The binder covered a patch of strands and loops on its target, an IrrE N-terminal-like domain-containing protein. The strands offered aromatic and aliphatic side chains beside an arginine, while the loops mixed polar groups with a tyrosine and a phenylalanine.

Target sequence: MGSANDAIDAAAKLIDQYHTHDPFKIAKDIGVAVRWQYLGDTIMGYSLHSHRIPNIVLNKQNSDLTNIAVCGHELGHCVLHKGFNTNFFSRIGAEPMVGDTEYQANCFMFELIFGDKKVSPMNYNAVLDHYDLPHWMWQYFALVAPAQP

Starting minibinder, 93 residues: SEEMKKKVRKFVKENLKELADIFGLTEEELEKGFEKHEKKLEKKGIELTPHNAIANLFDLAKKKGVFISSSKKSKPLKLISKFLDENPDDTLQ

This is the structural model for those sequences.
């Protein structure tokens, strides 16, 4: 769908421009502040626009690998959804069906993290487990997987 | 800090009706949920902050089956956004 392509193109452009798939490095390079807070048991992270710079807030309770994924998701909001002041809370892993802006943030995150990787369908769940991502997210691999190395 | 705790408590108290409306709670449910949250944090040795106070409100709404989209523009979320923006936590990296 058109909104997925916009998100994928945005992530691909940043990867090409900054020569990295690391969402923390990209965030630093484009001026997005990242911080860690205790956010309880439900909220994985969120993004907000503060004064002159956007911020990403990650849950301290997440594993480091989960926070790579959450950072990528929230970075997608910072890049794609600058006109929205409502990107405070993301529920990655709890919802099999998501709204348009969350869908885009997930596409962005998958392109950023997995866009250069050849992930076969038989390995989808293992890769998702590696990042502590829910198995319903398998659908995003088909959108971003490279055709060939 | 004790100053930040006072700011959080003041924010919740001063905006109780509006916050309750935003999260689909009664004022009593919000007050009791906030008190329970503070006790839970104390048991874990975690200080009350603007961020974890707001996160608790989303958790309370979820328990009642109320879902608030993080992706929509709305005046109620501007209240929360302004509060978080004006009161950054002390755990910057």
């Amino acid at each position: 769908m058109g909104s997925a392509n916009d998100a994928i193109d945005a992530a691909a452009k940043l990867i090409d421009q900054y020569h990295t798939h690391d969402p923390f490095k990209i965030a630093k390079d484009i001026g997005v502040a990242v911080r860690w807070q205790y956010l309880g048991d439900t909220i994985m992270g969120y993004s907000l626009h503060s004064h002159r710079i956007p911020n990403i807030v990650l849950n301290k309770q997440n594993s480091d690998l989960t926070n790579i994924a959450v950072c990528g998701h929230e970075l997608g909001h910072c890049v794609l959804h600058k006109g929205f002041n409502t990107n405070f809370f993301s529920r990655i892993g709890a919802e099999p069906m998501v709204g348009d802006t969350e869908y885009q943030a997930n596409c962005f995150m998958f392109e950023l993290i997995f866009g250069d990787k050849k992930v076969s369908p038989m390995n989808y769940n293992a890769v998702l487990d590696h990042y502590d991502l829910p198995h319903w997210m398998w659908q995003y691999f088909a959108l971003v997987a490279p055709a060939q190395p | 800090s004790e100053e930040m705790k006072k700011k959080v408590r003041k924010f919740v108290k001063e905006n109780l009706k509006e916050l309750a409306d935003i999260f689909g709670l009664t004022e009593e449910e919000l007050e009791k949920g906030f008190e329970k949250h503070e006790k839970k944090l104390e048991k874990k040795g975690i200080e009350l902050t603007p961020h974890n106070a707001i996160a608790n409100l989303f958790d309370l709404a979820k328990k009642k089956g109320v879902f608030i989209s993080s992706s929509k523009k709305s005046k109620p979320l501007k209240l929360i956004s302004k509060f978080l923006d004006e009161n950054p936590d002390d755990t910057l990296q």

Binder helix 2 lay against target Y38 and D41, helix 3 against target Q37, Y38, L39, T42 and Y46, and helix 4 and the tail against strand residues including target R35, Y46 and L48. All structures and outcomes here were computed, and none was confirmed by experiment. Each mutant was made from, and compared with, the best design so far, called the template. Residues belong to the binder unless marked as the target's.

The first mutant was I46N+D85A. I46, in a loop, had rested on target Y38, and D85, in helix 4, had grazed target L48, H49 and S50. The pair underperformed the template in silico. No reliable binding arrangement emerged, so the loss of a nonpolar partner for target Y38 was only a possible cause.

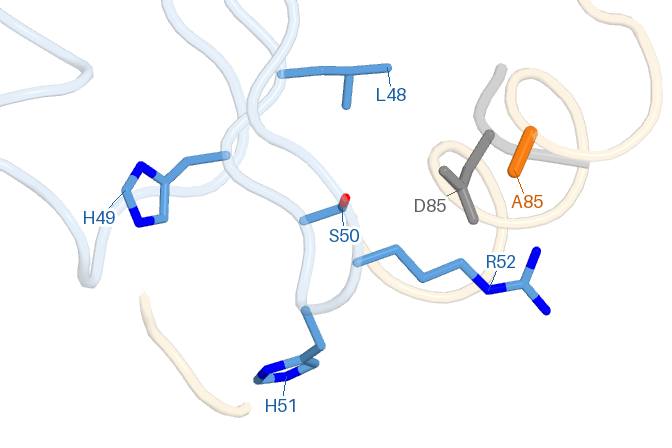
D85A beside target L48, H49, S50, H51 and R52, with the old side chain gray, the new one orange and target residues blue. In every panel, a dashed line is a polar contact in that particular model; the discussion ignores those that don't recur across predictions.

K44L+I46L changed two partners of target Y38: K44 of helix 2, which hydrogen-bonded to it, and I46, which leaned on it. This mutant was a poorer predicted binder and could not be placed with confidence. A leucine side chain cannot form the lysine's hydrogen bond, though the altered shape at position 46 may also have mattered.

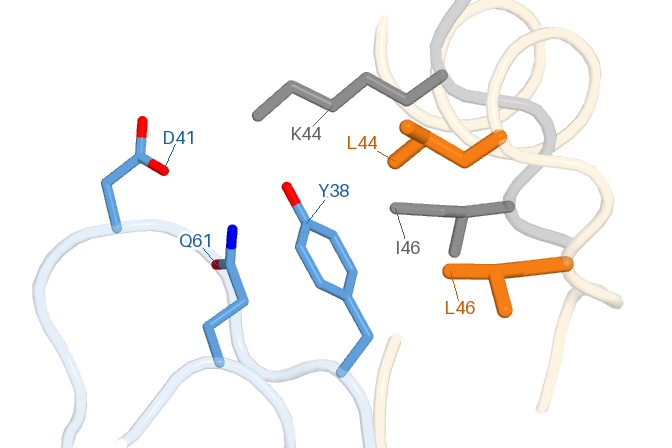
K44L+I46L near target Y38, D41 and Q61.

P88I replaced a helix 4 proline that only brushed target R35. The mutant scored far above the starting design and became the template. I88 packed against target R35, L48 and N55, and D89 gained a salt bridge to target R52. The larger nonpolar side chain probably filled space over the strands, and removing proline may also have eased the helical backbone.

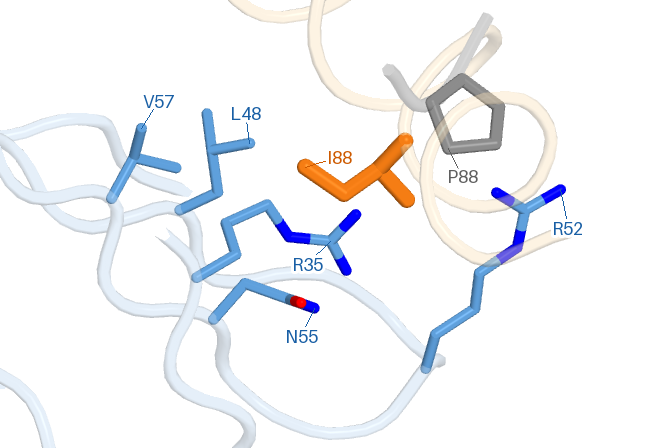
P88I among target R35, L48, R52, N55 and V57.

In helix 3, F58N removed a ring that lay against target T42, I43 and F88. The result was expected to be a much weaker binder. N58 retained only target I43, suggesting that a short polar amide could not span the two target loops as the ring had.

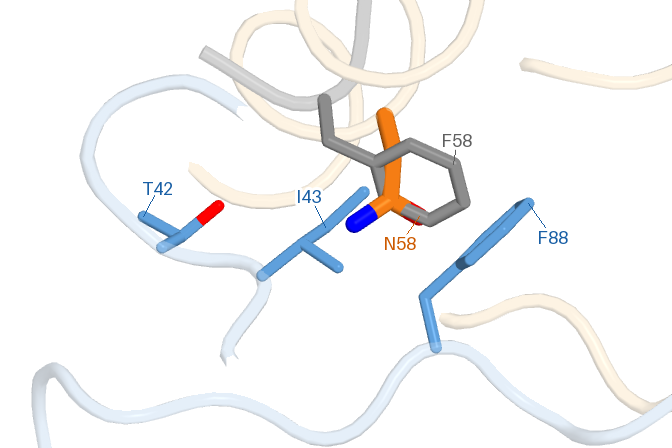
F58N with target T42, I43 and F88.

N56H+I88E altered N56, a helix 3 residue without a consistent target partner, and I88, which touched target R35, L48 and N55. Together the swaps were predicted to destabilize the complex greatly. H56 found no steady partner either. E88 formed a salt bridge with target R35 but gave up the other two contacts, and D89 lost its bridge to target R52. The new charge pair apparently did not repay the lost packing, although H56 could have contributed.

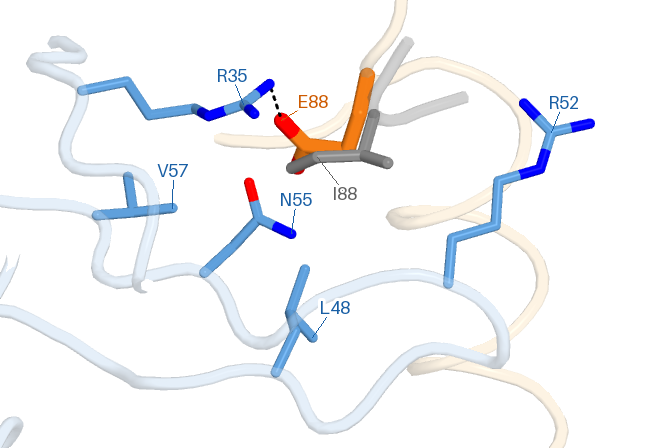
I88E among target R35, L48, R52, N55 and V57.

Two loop residues changed in S70Q+L92E. S70 had skimmed target T86, N87, F88 and E102, while L92 had lain against target R35. This mutant outperformed the template in silico, and both swaps were carried forward. Q70 packed against target F88 and hydrogen-bonded to its backbone, E92 added a salt bridge to its contact with target R35, and K62 gained target I92. Glutamine's longer reach, the complementary charge or both could explain the gain.

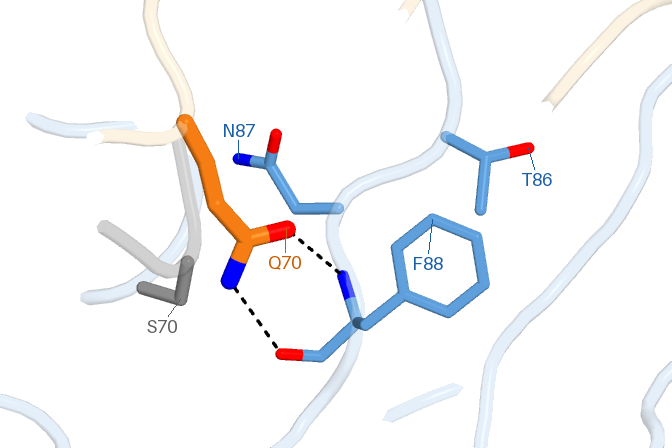
S70Q near target T86, N87 and F88, with the old binder laid onto the new pose.

K62R+D89P involved K62 of helix 3, resting on target I92, and D89 of helix 4, by then only grazing target R35. It scored below the template. R62 reached target F88 as well, and the P89 backbone hydrogen-bonded to target R35, but the binder shifted. H51 left target Y46, F58 left target T42, and D59 lost its bond to the backbone of target D41. These losses may have outweighed the contacts gained in the new position.

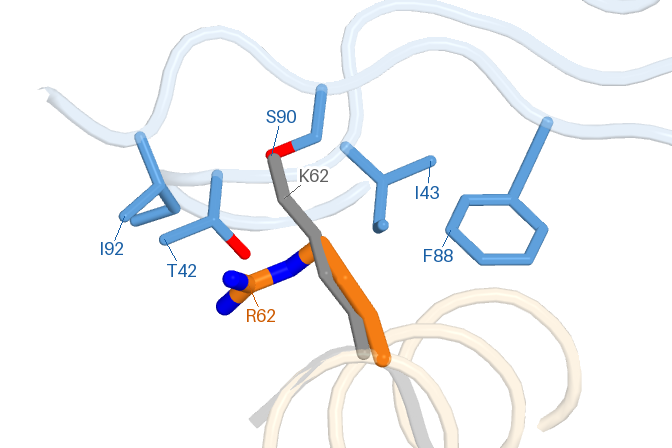
K62R near target T42, F88 and I92, with the old binder laid onto the new pose.

D85E+I88E placed two glutamates in helix 4, where D85 had touched target S50 and bonded to its backbone, and I88 had contacted target R35 and N55. The mutant was a far poorer predicted binder. Both glutamates met target L48, and E88 made hydrogen bonds with target R35 and N55 and a salt bridge with target R52. Both mutants carrying E88 had thus fared badly despite new salt bridges, perhaps because stripping water from a carboxylate at this partly nonpolar site was costly. Neither isolated that swap.

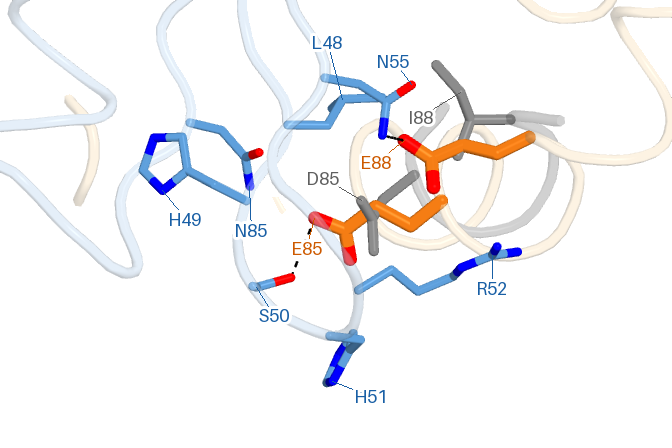
D85E+I88E beside target L48, S50, R52 and N55.

Earlier in helix 4, L77M+S81I changed a leucine with no regular target contact and a serine that lightly touched target L48 and T86. The pair was predicted to stabilize the complex and joined the template. I81 packed against target N85 and F88, whereas M77 merely brushed that phenylalanine. D85 also gained a hydrogen bond to target S50, and T91 a contact with target Q37. Added nonpolar bulk at position 81 was a plausible reason, but its share could not be separated from that of M77.

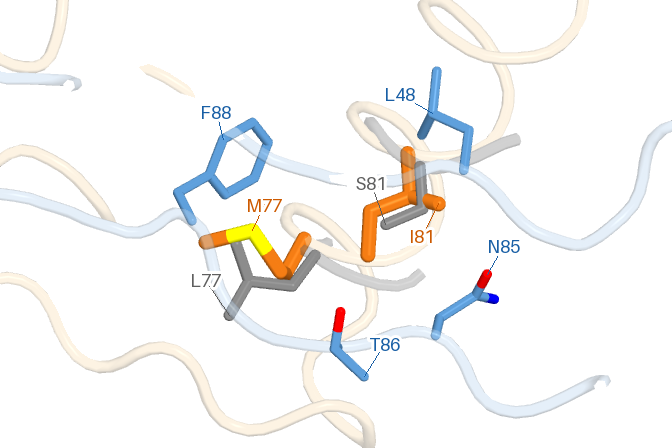
L77M+S81I with target L48, N85, T86 and F88.

F58G deleted the side chain that spanned target T42, I43 and F88. The mutant underperformed in silico. G58 made only a glancing contact with target F89, and L41, K44 and N52 all lost hold of target Y38. As with asparagine, the missing ring was the likely cause, and glycine's flexibility may have unsettled the helix.

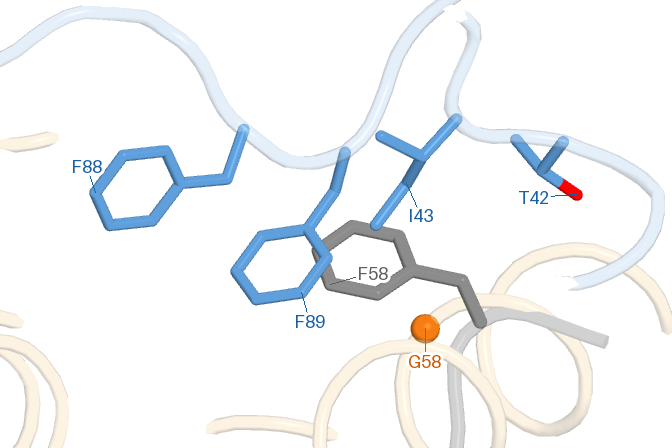
F58G with target T42, I43, F88 and F89.

F58Y+D59P changed the same phenylalanine and its neighbor D59, which hydrogen-bonded to the backbone of target D41 and T42 and to the threonine's side chain. This design scored far below the template. The binder moved, leaving Y58 on target I43 alone and P59 on target T42 without those bonds, while Q70 parted from target F88. Proline probably distorted helix 3, so the tyrosine could not be judged by itself.

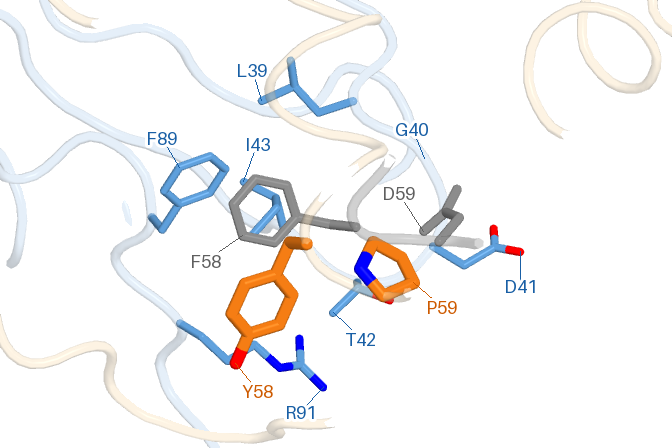
F58Y+D59P beside target L39, G40, D41, T42 and I43.

D85Y put an aromatic ring where aspartate had touched target L48 and S50 and hydrogen-bonded to the serine. Predicted binding was essentially unchanged, and the template kept D85. Y85 lay against target S50 and hydrogen-bonded to target R52, apparently an even trade at a tolerant position.

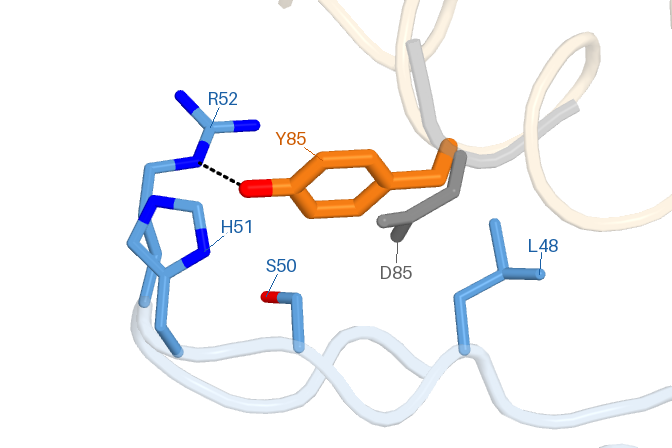
D85Y near target L48, S50, H51 and R52.

D59E lengthened the aspartate bonded to target D41 and T42 by one methylene, preserving its charge. The mutant was expected to be a weaker binder. E59 lost the hydrogen bonds yet remained near the negative charge of target D41, and F58 slipped off target T42. Aspartate's length seemed to permit bonds that compensated for this repulsion.

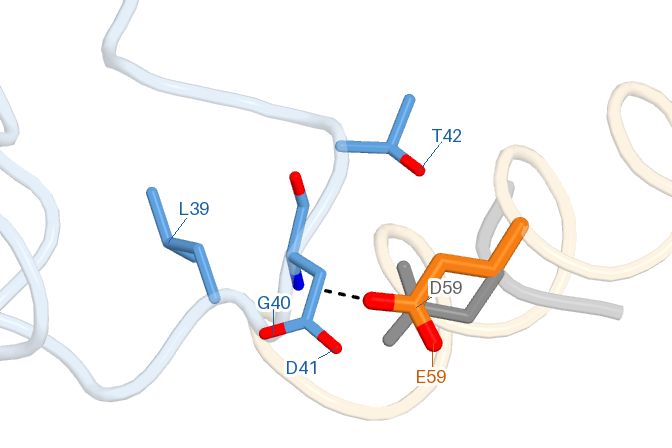
D59E beside target L39, G40, D41 and T42.

In A55V+I80T, the helix 3 alanine had sat against target L39, and the helix 4 isoleucine had just reached target F88. The mutant underperformed by a wide margin in silico and yielded no dependable model of the complex. Valine may have crowded a tight spot, or threonine weakened the binder's own packing, but no contacts were available to decide.

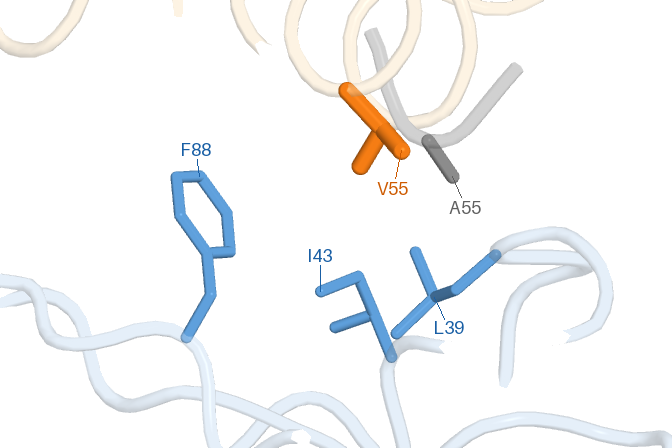
A55V with target L39, I43 and F88.

D59R+I88M exchanged the aspartate bonded to target D41 and T42 and the isoleucine nestled among target R35, L48, H51 and N55. The combination was predicted to destabilize the complex. In a shifted arrangement, M88 kept similar packing, trading target H51 for target V57, while R59 touched target T42 without pairing with target D41. Loss of the aspartate's hydrogen bonds seemed the likelier cause, though methionine was not tested alone.

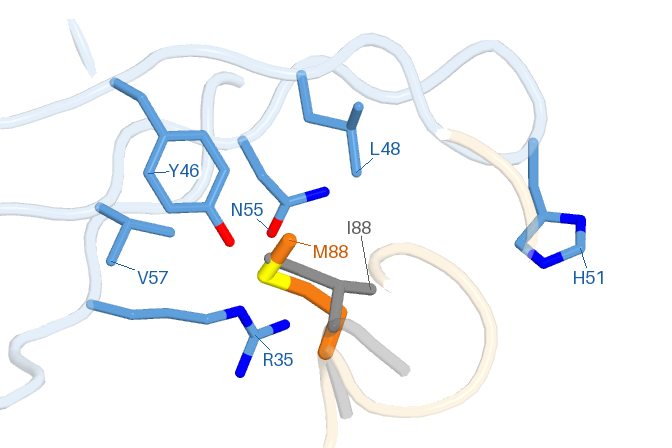
I88M among target R35, Y46, L48, H51, N55 and V57.

L84P replaced a helix 4 leucine in contact with target Y46, L48 and F88. It gave a much poorer predicted binder, whose position on the target was uncertain. Proline presumably both removed a hydrophobic link between the target's strands and loop and disrupted the helix, since it lacks a backbone amide hydrogen.

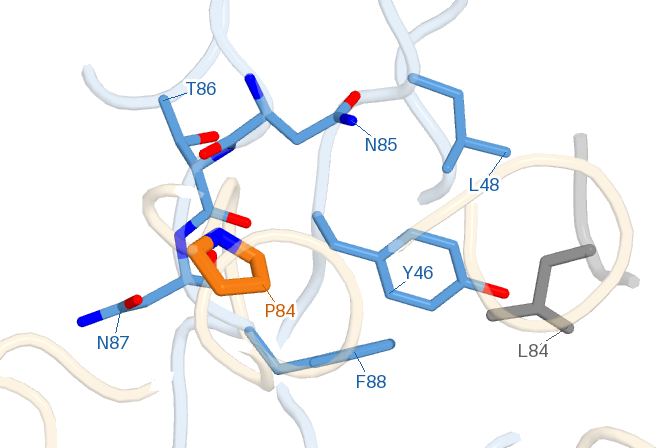
L84P near target Y46, L48 and F88, with the mutant laid onto the earlier design's pose.

I81A+E92L changed I81, which lay on target N85 and F88, and E92, by now only in light contact with target R35, W36, Q37 and K60. The mutant scored below the template. A81 touched target N85 and T86 but no longer the phenylalanine, L92 had no lasting partner, and T91 lost target Q37. This fitted a benefit from bulk at position 81 without excluding a role for the glutamate.

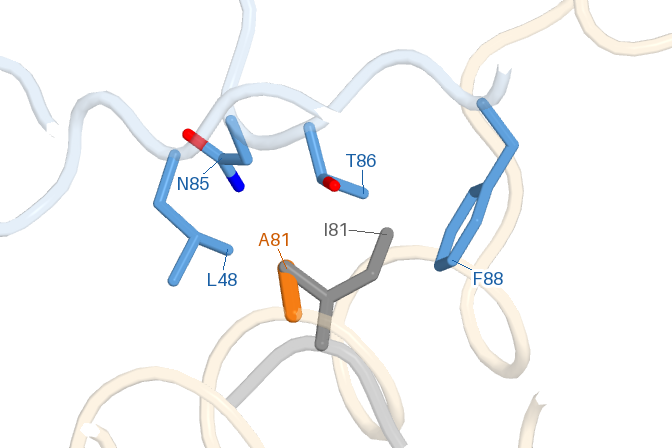
I81A with target L48, N85, T86 and F88.

D59H substituted an imidazole for the carboxylate that bonded to target D41 and T42. A weaker binder was predicted. H59 still hydrogen-bonded to target T42, but the bonds to the loop's backbone disappeared, as did the contact of F58 with that threonine. Every replacement of D59 had lost those backbone bonds, suggesting that they mattered more than relief from charge repulsion.

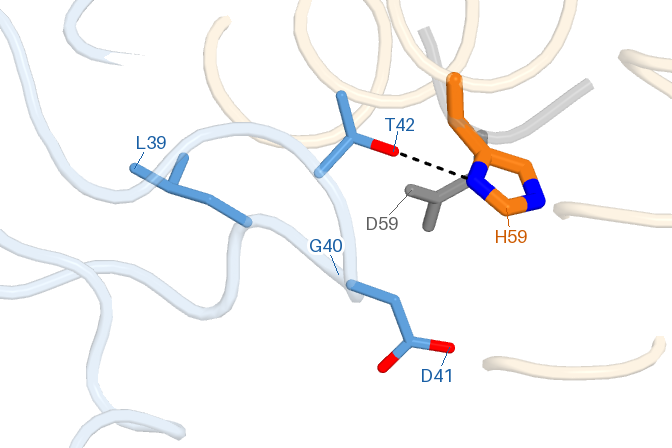
D59H beside target L39, G40, D41 and T42.

The best design overall carried S70Q+L77M+S81I+I88 in place of P88, together with L92E. It had a confidently modelled interface and was expected to be a far stronger binder than the starting design.

Final sequence: SEEMKKKVRKFVKENLKELADIFGLTEEELEKGFEKHEKKLEKKGIELTPHNAIANLFDLAKKKGVFISQSKKSKPMKLIIKFLDENIDDTEQ

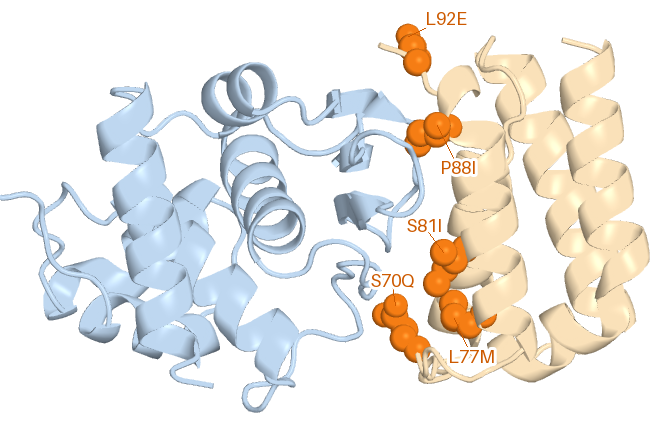
The whole final complex, with the target pale blue, the binder pale orange and side chains that differ from the start as orange spheres.

The predictions favored a binder that laid nonpolar side chains across the target's strands and around target F88. Single swaps supported phenylalanine at 58, leucine at 84 and isoleucine at 88, though the latter two were isolated only against proline. At 59 the preference was for aspartate, whose short side chain suited the backbone of target D41 and T42.

Paired swaps gave less direct support to isoleucine at 81 with methionine at 77, to glutamine at 70 with glutamate at 92, and to keeping a small A55 against target L39 and K44 and I46 against target Y38. Position 85 accepted either aspartate or tyrosine. The predictions disfavored shrinking F58, replacing D59 and introducing proline into the contacting helices, as well as designs with glutamate at 88, even when it formed a salt bridge.